# Mutating an antibody Fv against an archaeal Roadblock/LAMTOR2 protein

The target is a Roadblock/LAMTOR2 domain-containing protein from Archaea.

Target sequence: MKPGEAIKIRGIIGAGIFDVSGRLITYSSKTLTPEQADSTAMLCGTVYNLIGSIASLYSRFCGLRMDPVRRIDIYSSDFAISLMCSSRGCAGIIYNVNEIGKEKVEELLEGMVESIE

Starting Fv, with heavy and light chains each numbered sequentially: VH: DVQLQESGPSLVKPSQTLSLTCSVTGDSITSGHWSWIRKFPGNRLEYMGYVSRNGDPYYNPSLKSRISITRDTSKNQYYLDLNSVTTEDTATYYCANGSLRYWGQGTLVTVSA VL: DIVLTQSPATLSVTPGNSVSLSCRASQSVFILLHWYQQKSHESPRLLIKARSTLVSGIPSRFSGSGSGTDFTLSINSVETEDFGMYFCQQGLSDTYTFGGGTKLEIK

The predicted pose of the binder on its target:
């Protein structure tokens, strides 16, 4: 699933593909400017790398296998940013939590990550 | 562990309103979306709609303005009202959560004179 | 609406044999295709979500595959408890739709 297909679903505000360094590859959004989309991708990449480092430490210190990180979700009262990464890249979705459920967003992310070339 | 249970009348006359209650235990209805689905004789399933975590409804366009889905957060219940029913609304009615993972047992509603 | 066509309508199988059930969508639903089992006098039971994810508590003999418009539910070594109706459901559109079902019965 490409960002342009994901954006057509009710509740999706923005969808994008970025690399693990936070470089935006492609996106679709109802409201974001190109500069805002670049900033969102950089934020998501920064969070992924930070949380990935924490997960790696816990895997060594606590004996719990927590890496690689599969998914990160940032919830506010009405909106969320969710991202999912694989070795091929990352997909991110910005959505309205009152219009679409988190389980459907997970499925959309899986479809987007699978389609990364 | 989320559990859902439908309740309401099993017989409704044509032109009346079909009204059902879903009682939810094991989760708050304010934490997710909650659905109604019906199964007609002959094994045809139809998604009817949902009430969102903030109380906004979504309705299948095929039901037009006949349907209303509401909730009462103090009772942890949500409701289905289907207006102006005909014999073609005879079906087993299910409540379910938004991902359709957890279903009620279903209640058969017959529309007959 | 996205139409889901299931085939065959009825599938007769001897316990111990393996079967595949087909679901075809009128347009791409990507991986957003789910499989349910419904036995007589029971509610639907989710087996497979999002094409291939086995739901917790479902036996590993169930698996799902496909993408886009063509999907398959596979049951390896059918057991007597597996007989019943099987439905596919697309989760892409705002209004979910279901296939017409496949009845799995003892041969």
């Amino acid at each position: 699933m490409k960002p342009g297909e994901a954006i057509k679903i009710r509740g999706i505000i923005g969808a994008g593909i970025f690399d693990v360094s936070g470089r935006l590859i492609t996106y679709s959004s109802k409201t974001l400017t190109p500069e805002q989309a670049d900033s969102t991708a950089m934020l998501c990449g920064t969070v992924y790398n930070l949380i990935g480092s924490i997960a790696s430490l816990y895997s060594r210190f606590c004996g719990l296998r927590m890496d690689p990180v599969r998914r990160i979700d940032i919830y506010s009262s009405d909106f969320a940013i969710s991202l999912m990464c694989s070795s091929r890249g990352c997909a991110g979705i910005i959505y309205n939590v009152n219009e679409i459920g988190k389980e459907k967003v997970e499925e959309l992310l899986e479809g987007m990550v699978e389609s990364i070339e | 562990d989320v559990q859902l249970q439908e309740s309401g009348p099993s017989l409704v006359k044509p032109s009346q309103t079909l009204s059902l209650t879903c009682s939810v235990t094991g989760d708050s209805i304010t934490s997710g979306h909650w659905s109604w689905i019906r199964k007609f004789p002959g094994n045809r399933l139809e998604y009817m709609g949902y009430v969102s975590r903030n109380g906004d409804p979504y309705y299948n366009p095929s039901l037009k303005s006949r349907i209303s889905i509401t909730r009462d957060t103090s009772k942890n219940q949500y409701y289905l009202d289907l207006n102006s029913v005909t014999t073609e609304d005879t079906a087993t009615y299910y409540c379910a959560n938004g991902s359709l993972r957890y279903w009620g047992q279903g209640t058969l509603v017959t529309v007959s004179a | 609406d996205i139409v889901l066509t299931q085939s065959p309508a009825t599938l007769s199988v001897t316990p111990g044999n393996s079967v595949s059930l087909s679901c075809r969508a009128s347009q791409s639903v990507f991986i957003l295709l789910h499989w349910y089992q419904q036995k007589s006098h029971e509610s639907p039971r989710l087996l497979i979500k999002a094409r291939s994810t086995l739901v917790s508590g479902i036996p590993s003999r169930f698996s799902g595959s496909g993408s886009g418009t063509d999907f398959t539910l596979s049951i390896n070594s059918v057991e007597t408890e597996d007989f019943g109706m099987y439905f596919c459901q697309q989760g892409l559109s705002d209004t979910y739709t279901f296939g017409g079902g496949t009845k799995l019965e003892i041969k």

All structures and changes in binding described here are computational predictions, not experimental observations.

Trial 1. Light Leu92→His gives a much poorer predicted binder than the starting design. Leu92, in CDR-L3, rests against target Ile9 while its backbone hydrogen-bonds to target Lys104. With histidine, the complex cannot be modelled reliably. The backbone bond needs no particular side chain, so the likelier problem is a polar ring replacing the aliphatic partner of Ile9.

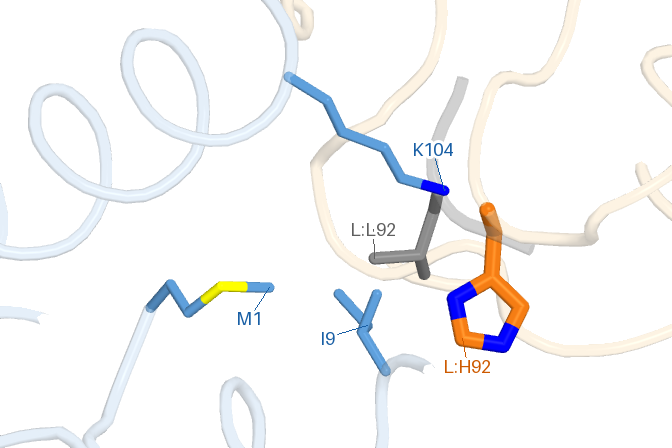
Light Leu92→His with target Met1, Ile9 and Lys104, showing the old side chain in gray, the new one in orange and the target residues in blue. These views use one predicted model apiece and draw its polar contacts as dashes; the text follows the consensus of the predictions, so the two can differ.

Trial 2. With light Tyr96→Ser, the Fv is a poorer predicted binder. This CDR-L3 tyrosine only grazes target Lys104, and serine makes no lasting contact with the target. The heavy chain also suffers: His33 leaves target Asn98, and Tyr50 loses its hydrogen bond to target Arg10. The tyrosine ring may therefore help support the neighbouring heavy-chain loops.

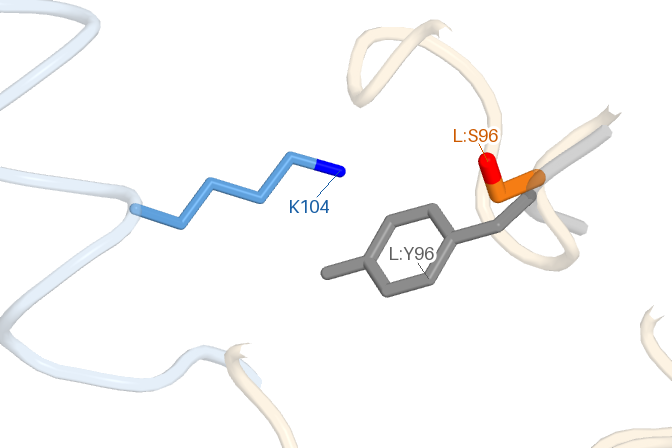
Light Tyr96→Ser beside target Lys104.

Trial 3. Heavy Tyr50→Asp leaves an about equally good predicted binder, and the starting design remains the best so far. In CDR-H2, the tyrosine's hydrogen bond to target Arg10 becomes a salt bridge from aspartate. Pairing opposite charges looks attractive, but the cost of stripping water from the carboxylate and losing the ring may cancel the gain.

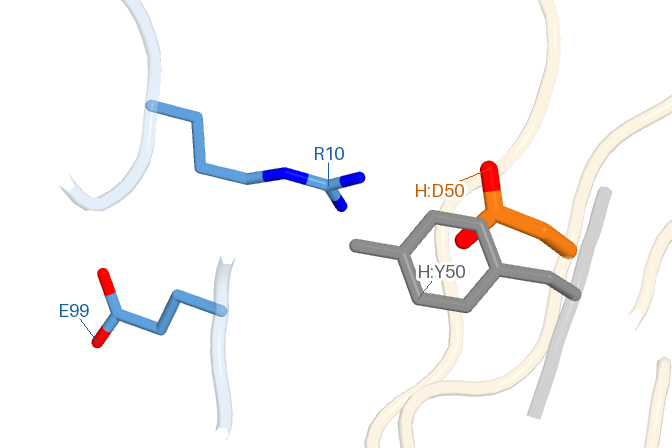
Heavy Tyr50→Asp with target Arg10 and Glu99.

Trial 4. Light Arg51→Asn makes the Fv a far poorer predicted binder. Arg51 extends from CDR-L2 to form a salt bridge with Glu114, on a target helix rich in glutamates. The variant has no dependable bound arrangement. Asparagine is shorter and neutral, which suggests that this site needs arginine's reach, its charge or both.

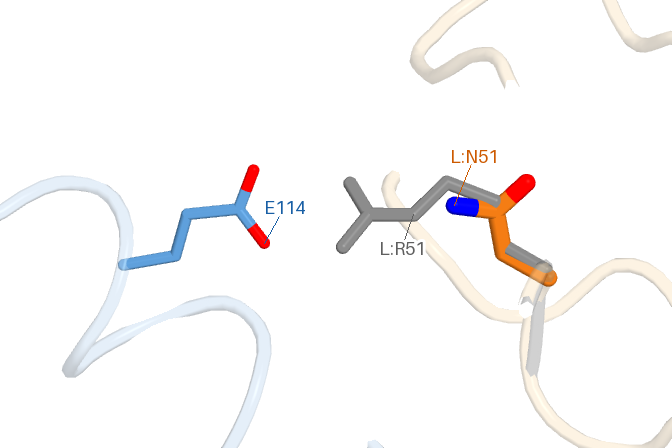
Light Arg51→Asn near target Glu114, with the variant laid onto the earlier design's pose.

Trial 5. After heavy Tyr58→Phe, the design is neither a better nor a poorer predicted binder, so the mutation is not kept. Tyr58, in CDR-H2, only brushes target Arg10, and phenylalanine holds no consistent contact. Light Asp94 gains a salt bridge to target Lys104, without a net benefit. The tyrosine hydroxyl appears to contribute little.

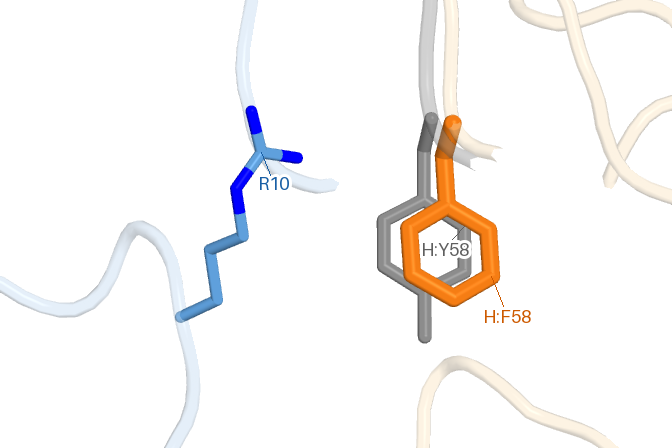
Heavy Tyr58→Phe beside target Arg10.

Trial 6. Light Tyr96→Gln produces a much poorer predicted binder. Where tyrosine makes glancing contact with target Lys104, glutamine leaves the placement of the Fv uncertain. Neither a small nor a longer polar side chain replaces the ring, consistent with a structural role for Tyr96 that its slight target contact does not reveal.

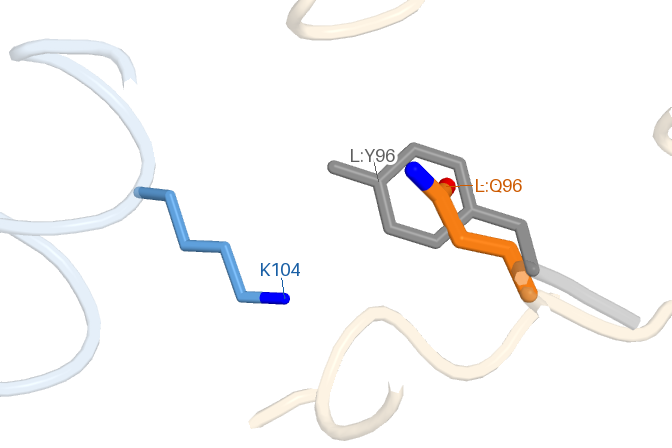
Light Tyr96→Gln beside target Lys104.

Trial 7. The light Phe30→Leu variant is a poorer predicted binder. Both side chains lie against target Met1 and Glu5, but the next residues in CDR-L1 lose contacts: light Ile31 with target Glu110, and light Leu32 with target Glu107. Heavy His33 also comes away from target Asn98. The larger, flat ring may seat the Fv in a way that leucine cannot, although both are hydrophobic.

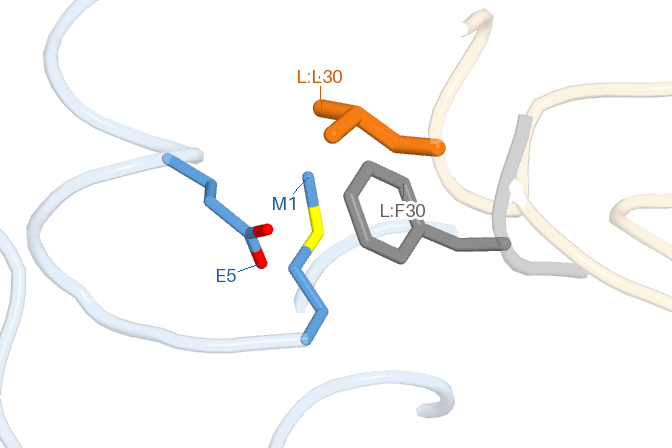
Light Phe30→Leu with target Met1 and Glu5.

Trial 8. Light His34→Ser results in a far poorer predicted binder. His34, at the end of CDR-L1, has only marginal contact with target Glu107, yet the serine variant yields no trustworthy complex. That contact alone does not explain so large an effect. The histidine may help hold the surrounding loops in shape.

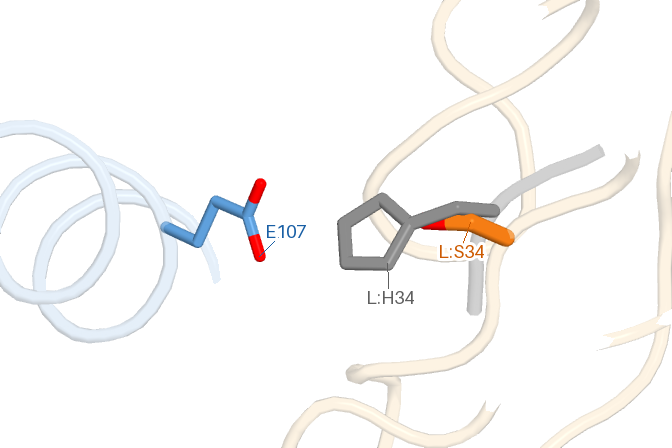
Light His34→Ser beside target Glu107.

Trial 9. With light Asp94→Ser, the design becomes a much poorer predicted binder. Asp94, in CDR-L3, sits against target Arg10 and forms a salt bridge with it. With serine, no binding mode is well defined. A hydroxyl can accept a hydrogen bond but cannot balance arginine's charge, so the lost ion pair is a plausible cause.

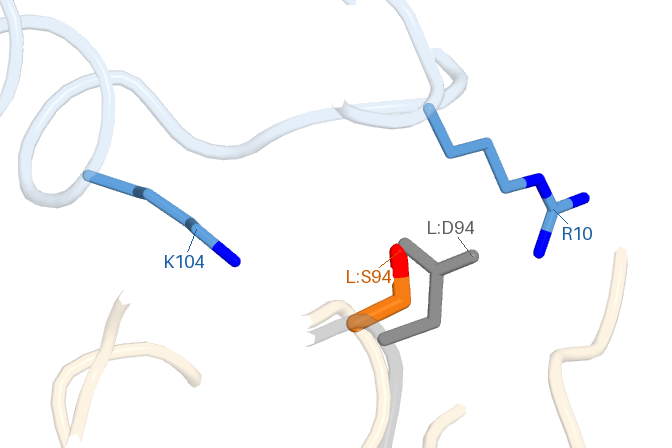
Light Asp94→Ser with target Arg10 and Lys104.

Trial 10. Light Leu92→Gly yields a far poorer predicted binder. The modelled complex is unreliable, so it is unclear whether the backbone bond to target Lys104 survives. Glycine removes the side chain that meets target Ile9 and probably loosens the loop. Together with the histidine result, this points to a need for a well-fitting nonpolar side chain.

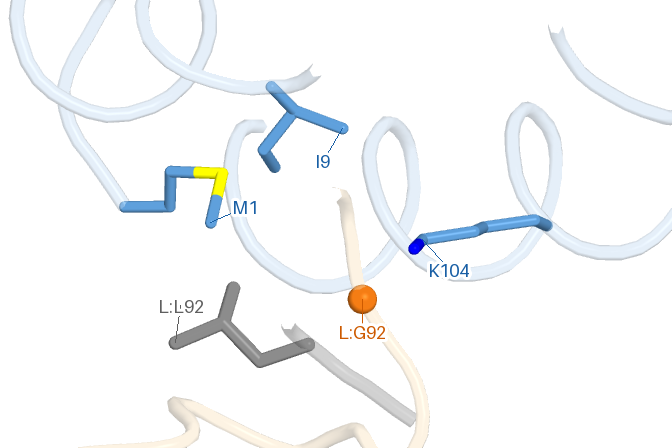
Light Leu92→Gly with target Met1, Ile9 and Lys104, the variant superimposed on the earlier design's pose.

Trial 11. Light Leu32→Phe turns the Fv into a much poorer predicted binder. Leu32, in CDR-L1, fits against Glu107 and Leu108 on the target helix. With phenylalanine, the Fv has no convincing position on the target. The mutation preserves hydrophobic character, so the likely fault is a ring too bulky or rigid for the space.

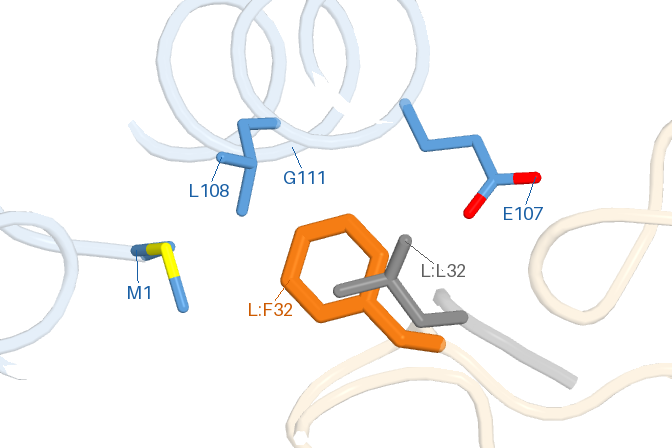
Light Leu32→Phe with target Met1, Glu107, Leu108 and Gly111.

Trial 12. Heavy Tyr50→Arg gives a much better predicted binder and becomes the best design so far. The tyrosine's hydrogen bond to target Arg10 is replaced by a close approach between positive charges, which would normally be unfavourable. Meanwhile, heavy His33 in CDR-H1 gains a hydrogen bond to the backbone of target Val97. Arginine may help the heavy chain settle against that target loop, but the contacts do not fully explain the size of the gain, especially as aspartate's salt bridge here brought none.

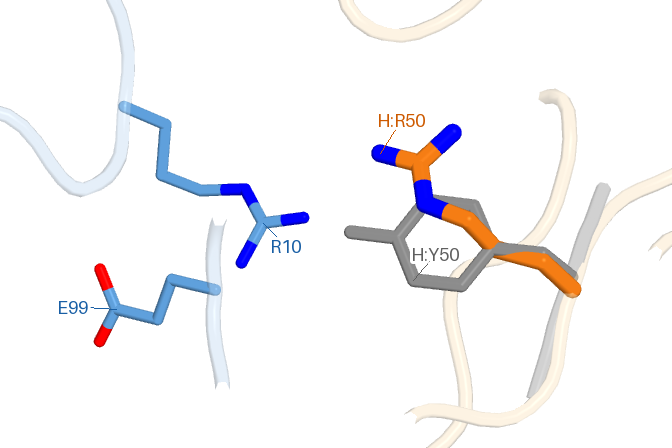
Heavy Tyr50→Arg with target Arg10 and Glu99.

Trial 13. Light Phe30→Asp is a far poorer predicted binder than the best design so far, which now carries heavy Arg50. The ring lying against target Met1 and Glu5 gives way to a short carboxylate, and the bound structure becomes uncertain. Aspartate offers methionine little nonpolar surface and could repel the glutamate. As with leucine, losing the ring is costly, and the charge probably adds to the harm.

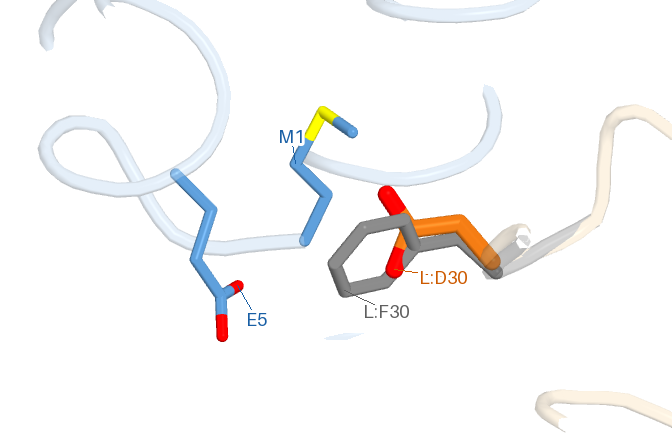
Light Phe30→Asp with target Met1 and Glu5, the variant overlaid on the earlier design's pose.

Trial 14. Light Asp94→Asn leaves the Fv a much poorer predicted binder. Asparagine has nearly the same size and shape as aspartate but cannot form its salt bridge to target Arg10, and no reliable complex emerges. This close comparison strengthens the inference that the negative charge matters.

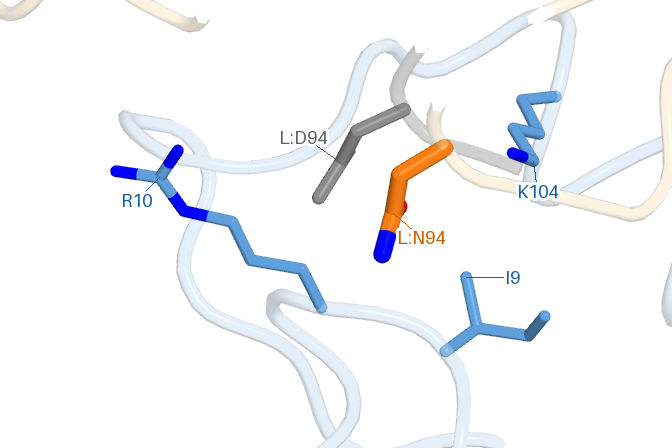
Light Asp94→Asn with target Ile9, Arg10 and Lys104.

Trial 15. Heavy Tyr58→Leu makes a better predicted binder and joins heavy Arg50 in the best design so far. Leucine sits against target Arg10, which tyrosine hardly reached. Heavy Ser52 gains a hydrogen bond to the backbone of target Asn98, and heavy Arg50 is no longer close to the like charge of Arg10. A compact, branched side chain may let CDR-H2 fit more closely. Phenylalanine brought no such gain, though it was tried with Tyr50 still present.

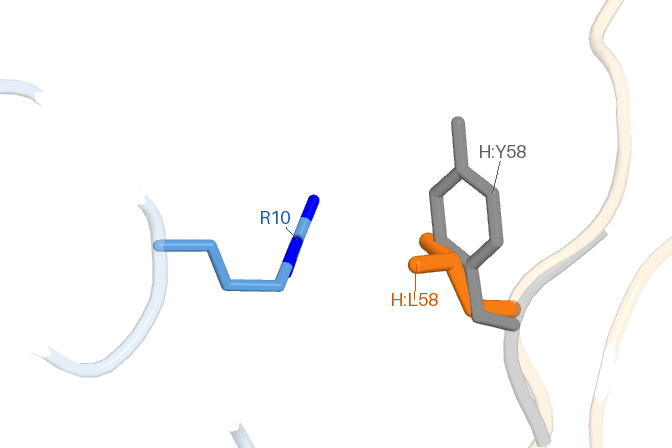
Heavy Tyr58→Leu beside target Arg10.

Trial 16. Light Asp94→Glu gives a far poorer predicted binder than the design with heavy Arg50 and Leu58. Glutamate still touches target Arg10, but the salt bridge is gone, and a new one between light Lys49 and target Glu106 does not compensate. Charge alone is evidently insufficient: the extra methylene probably carries the carboxylate out of position.

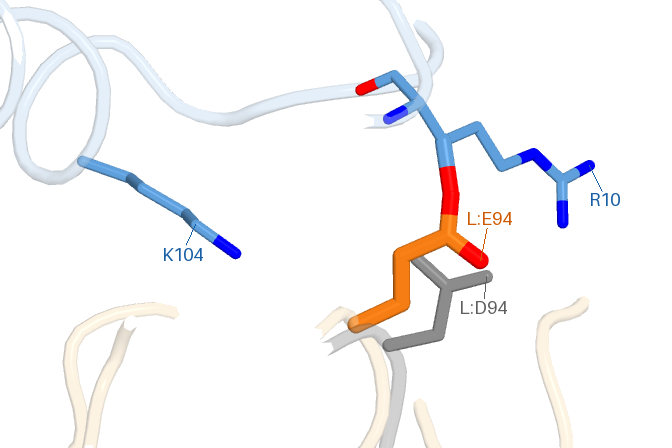
Light Asp94→Glu with target Arg10 and Lys104.

Trial 17. With heavy Leu58→Arg, the Fv is a poorer predicted binder, so leucine stays. Arginine keeps contact with target Arg10 and adds a salt bridge to target Glu99. However, it also brings positive charge close to Arg10, and heavy Ser52 loses its hydrogen bond to the target Asn98 backbone. These costs seem to outweigh the new ion pair.

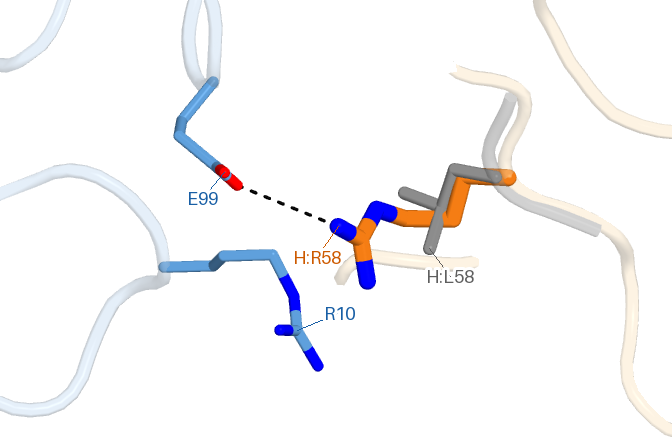
Heavy Leu58→Arg with target Arg10 and Glu99.

Trial 18. Light Lys49→Leu results in a much poorer predicted binder. This framework lysine makes only slight contact with target Glu107, yet with leucine the complex cannot be placed with confidence. The direct contact explains little. Positive charge near the acidic helix may help even without a close salt bridge.

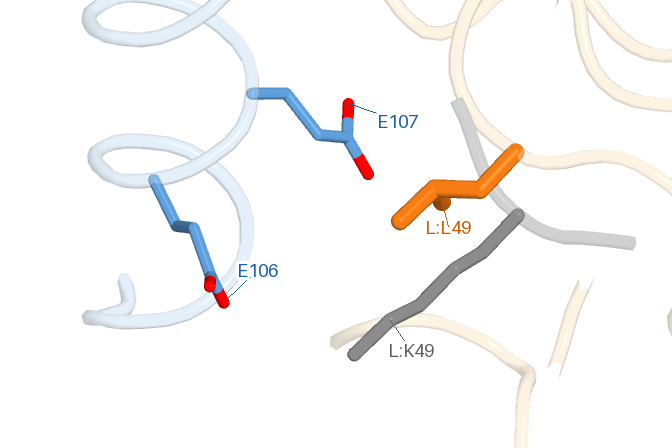
Light Lys49→Leu with target Glu106 and Glu107.

The best design overall carries heavy Tyr50→Arg and heavy Tyr58→Leu, with the light chain unchanged. It is a far better predicted binder than the starting design, and its interface is modelled with confidence.

Final sequence: VH: DVQLQESGPSLVKPSQTLSLTCSVTGDSITSGHWSWIRKFPGNRLEYMGRVSRNGDPLYNPSLKSRISITRDTSKNQYYLDLNSVTTEDTATYYCANGSLRYWGQGTLVTVSA VL: DIVLTQSPATLSVTPGNSVSLSCRASQSVFILLHWYQQKSHESPRLLIKARSTLVSGIPSRFSGSGSGTDFTLSINSVETEDFGMYFCQQGLSDTYTFGGGTKLEIK

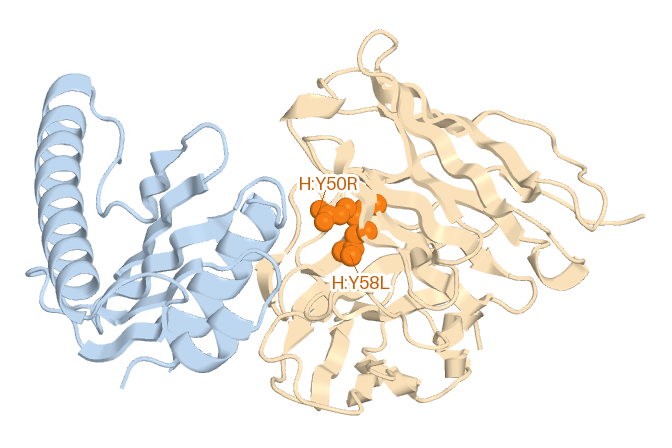
The whole final complex, with the target in pale blue, the binder in pale orange and the side chains that differ from the start as orange spheres.

Against this target, the predictions favour a light chain closely fitted to the helix running from Glu103 to Glu114 and to the nearby N-terminal residues. They favour aromatic light Phe30 against target Met1 and Glu5, aliphatic light Leu32 against target Glu107 and Leu108, and light Leu92 against target Ile9. Light Arg51 supplies a long, positive partner for target Glu114, while target Arg10 prefers the short, negative light Asp94. Light His34, Lys49 and Tyr96 are worth keeping despite their slight contacts. Light Ile31, Ala50 and Gly91 and heavy Ser99 also meet the helix, but their preferences are untested.

On the heavy chain, the predictions favour Arg50, for reasons that remain partly unexplained, and a compact nonpolar Leu58 against target Arg10. This combination comes with hydrogen bonds from heavy His33 and Ser52 to the backbone of target Val97 and Asn98, on the loop that heavy Arg53 and Asn54 also contact.

The predictions argue against neutralising or lengthening light Asp94, removing the positive charge at light 49 or 51, enlarging light Leu32, or replacing light Phe30, Leu92 or Tyr96 with smaller or more polar residues. They also disfavour arginine at heavy 58. An added salt bridge is not in itself a sign of better predicted binding here, so each mutation is best judged by its effect on the whole interface.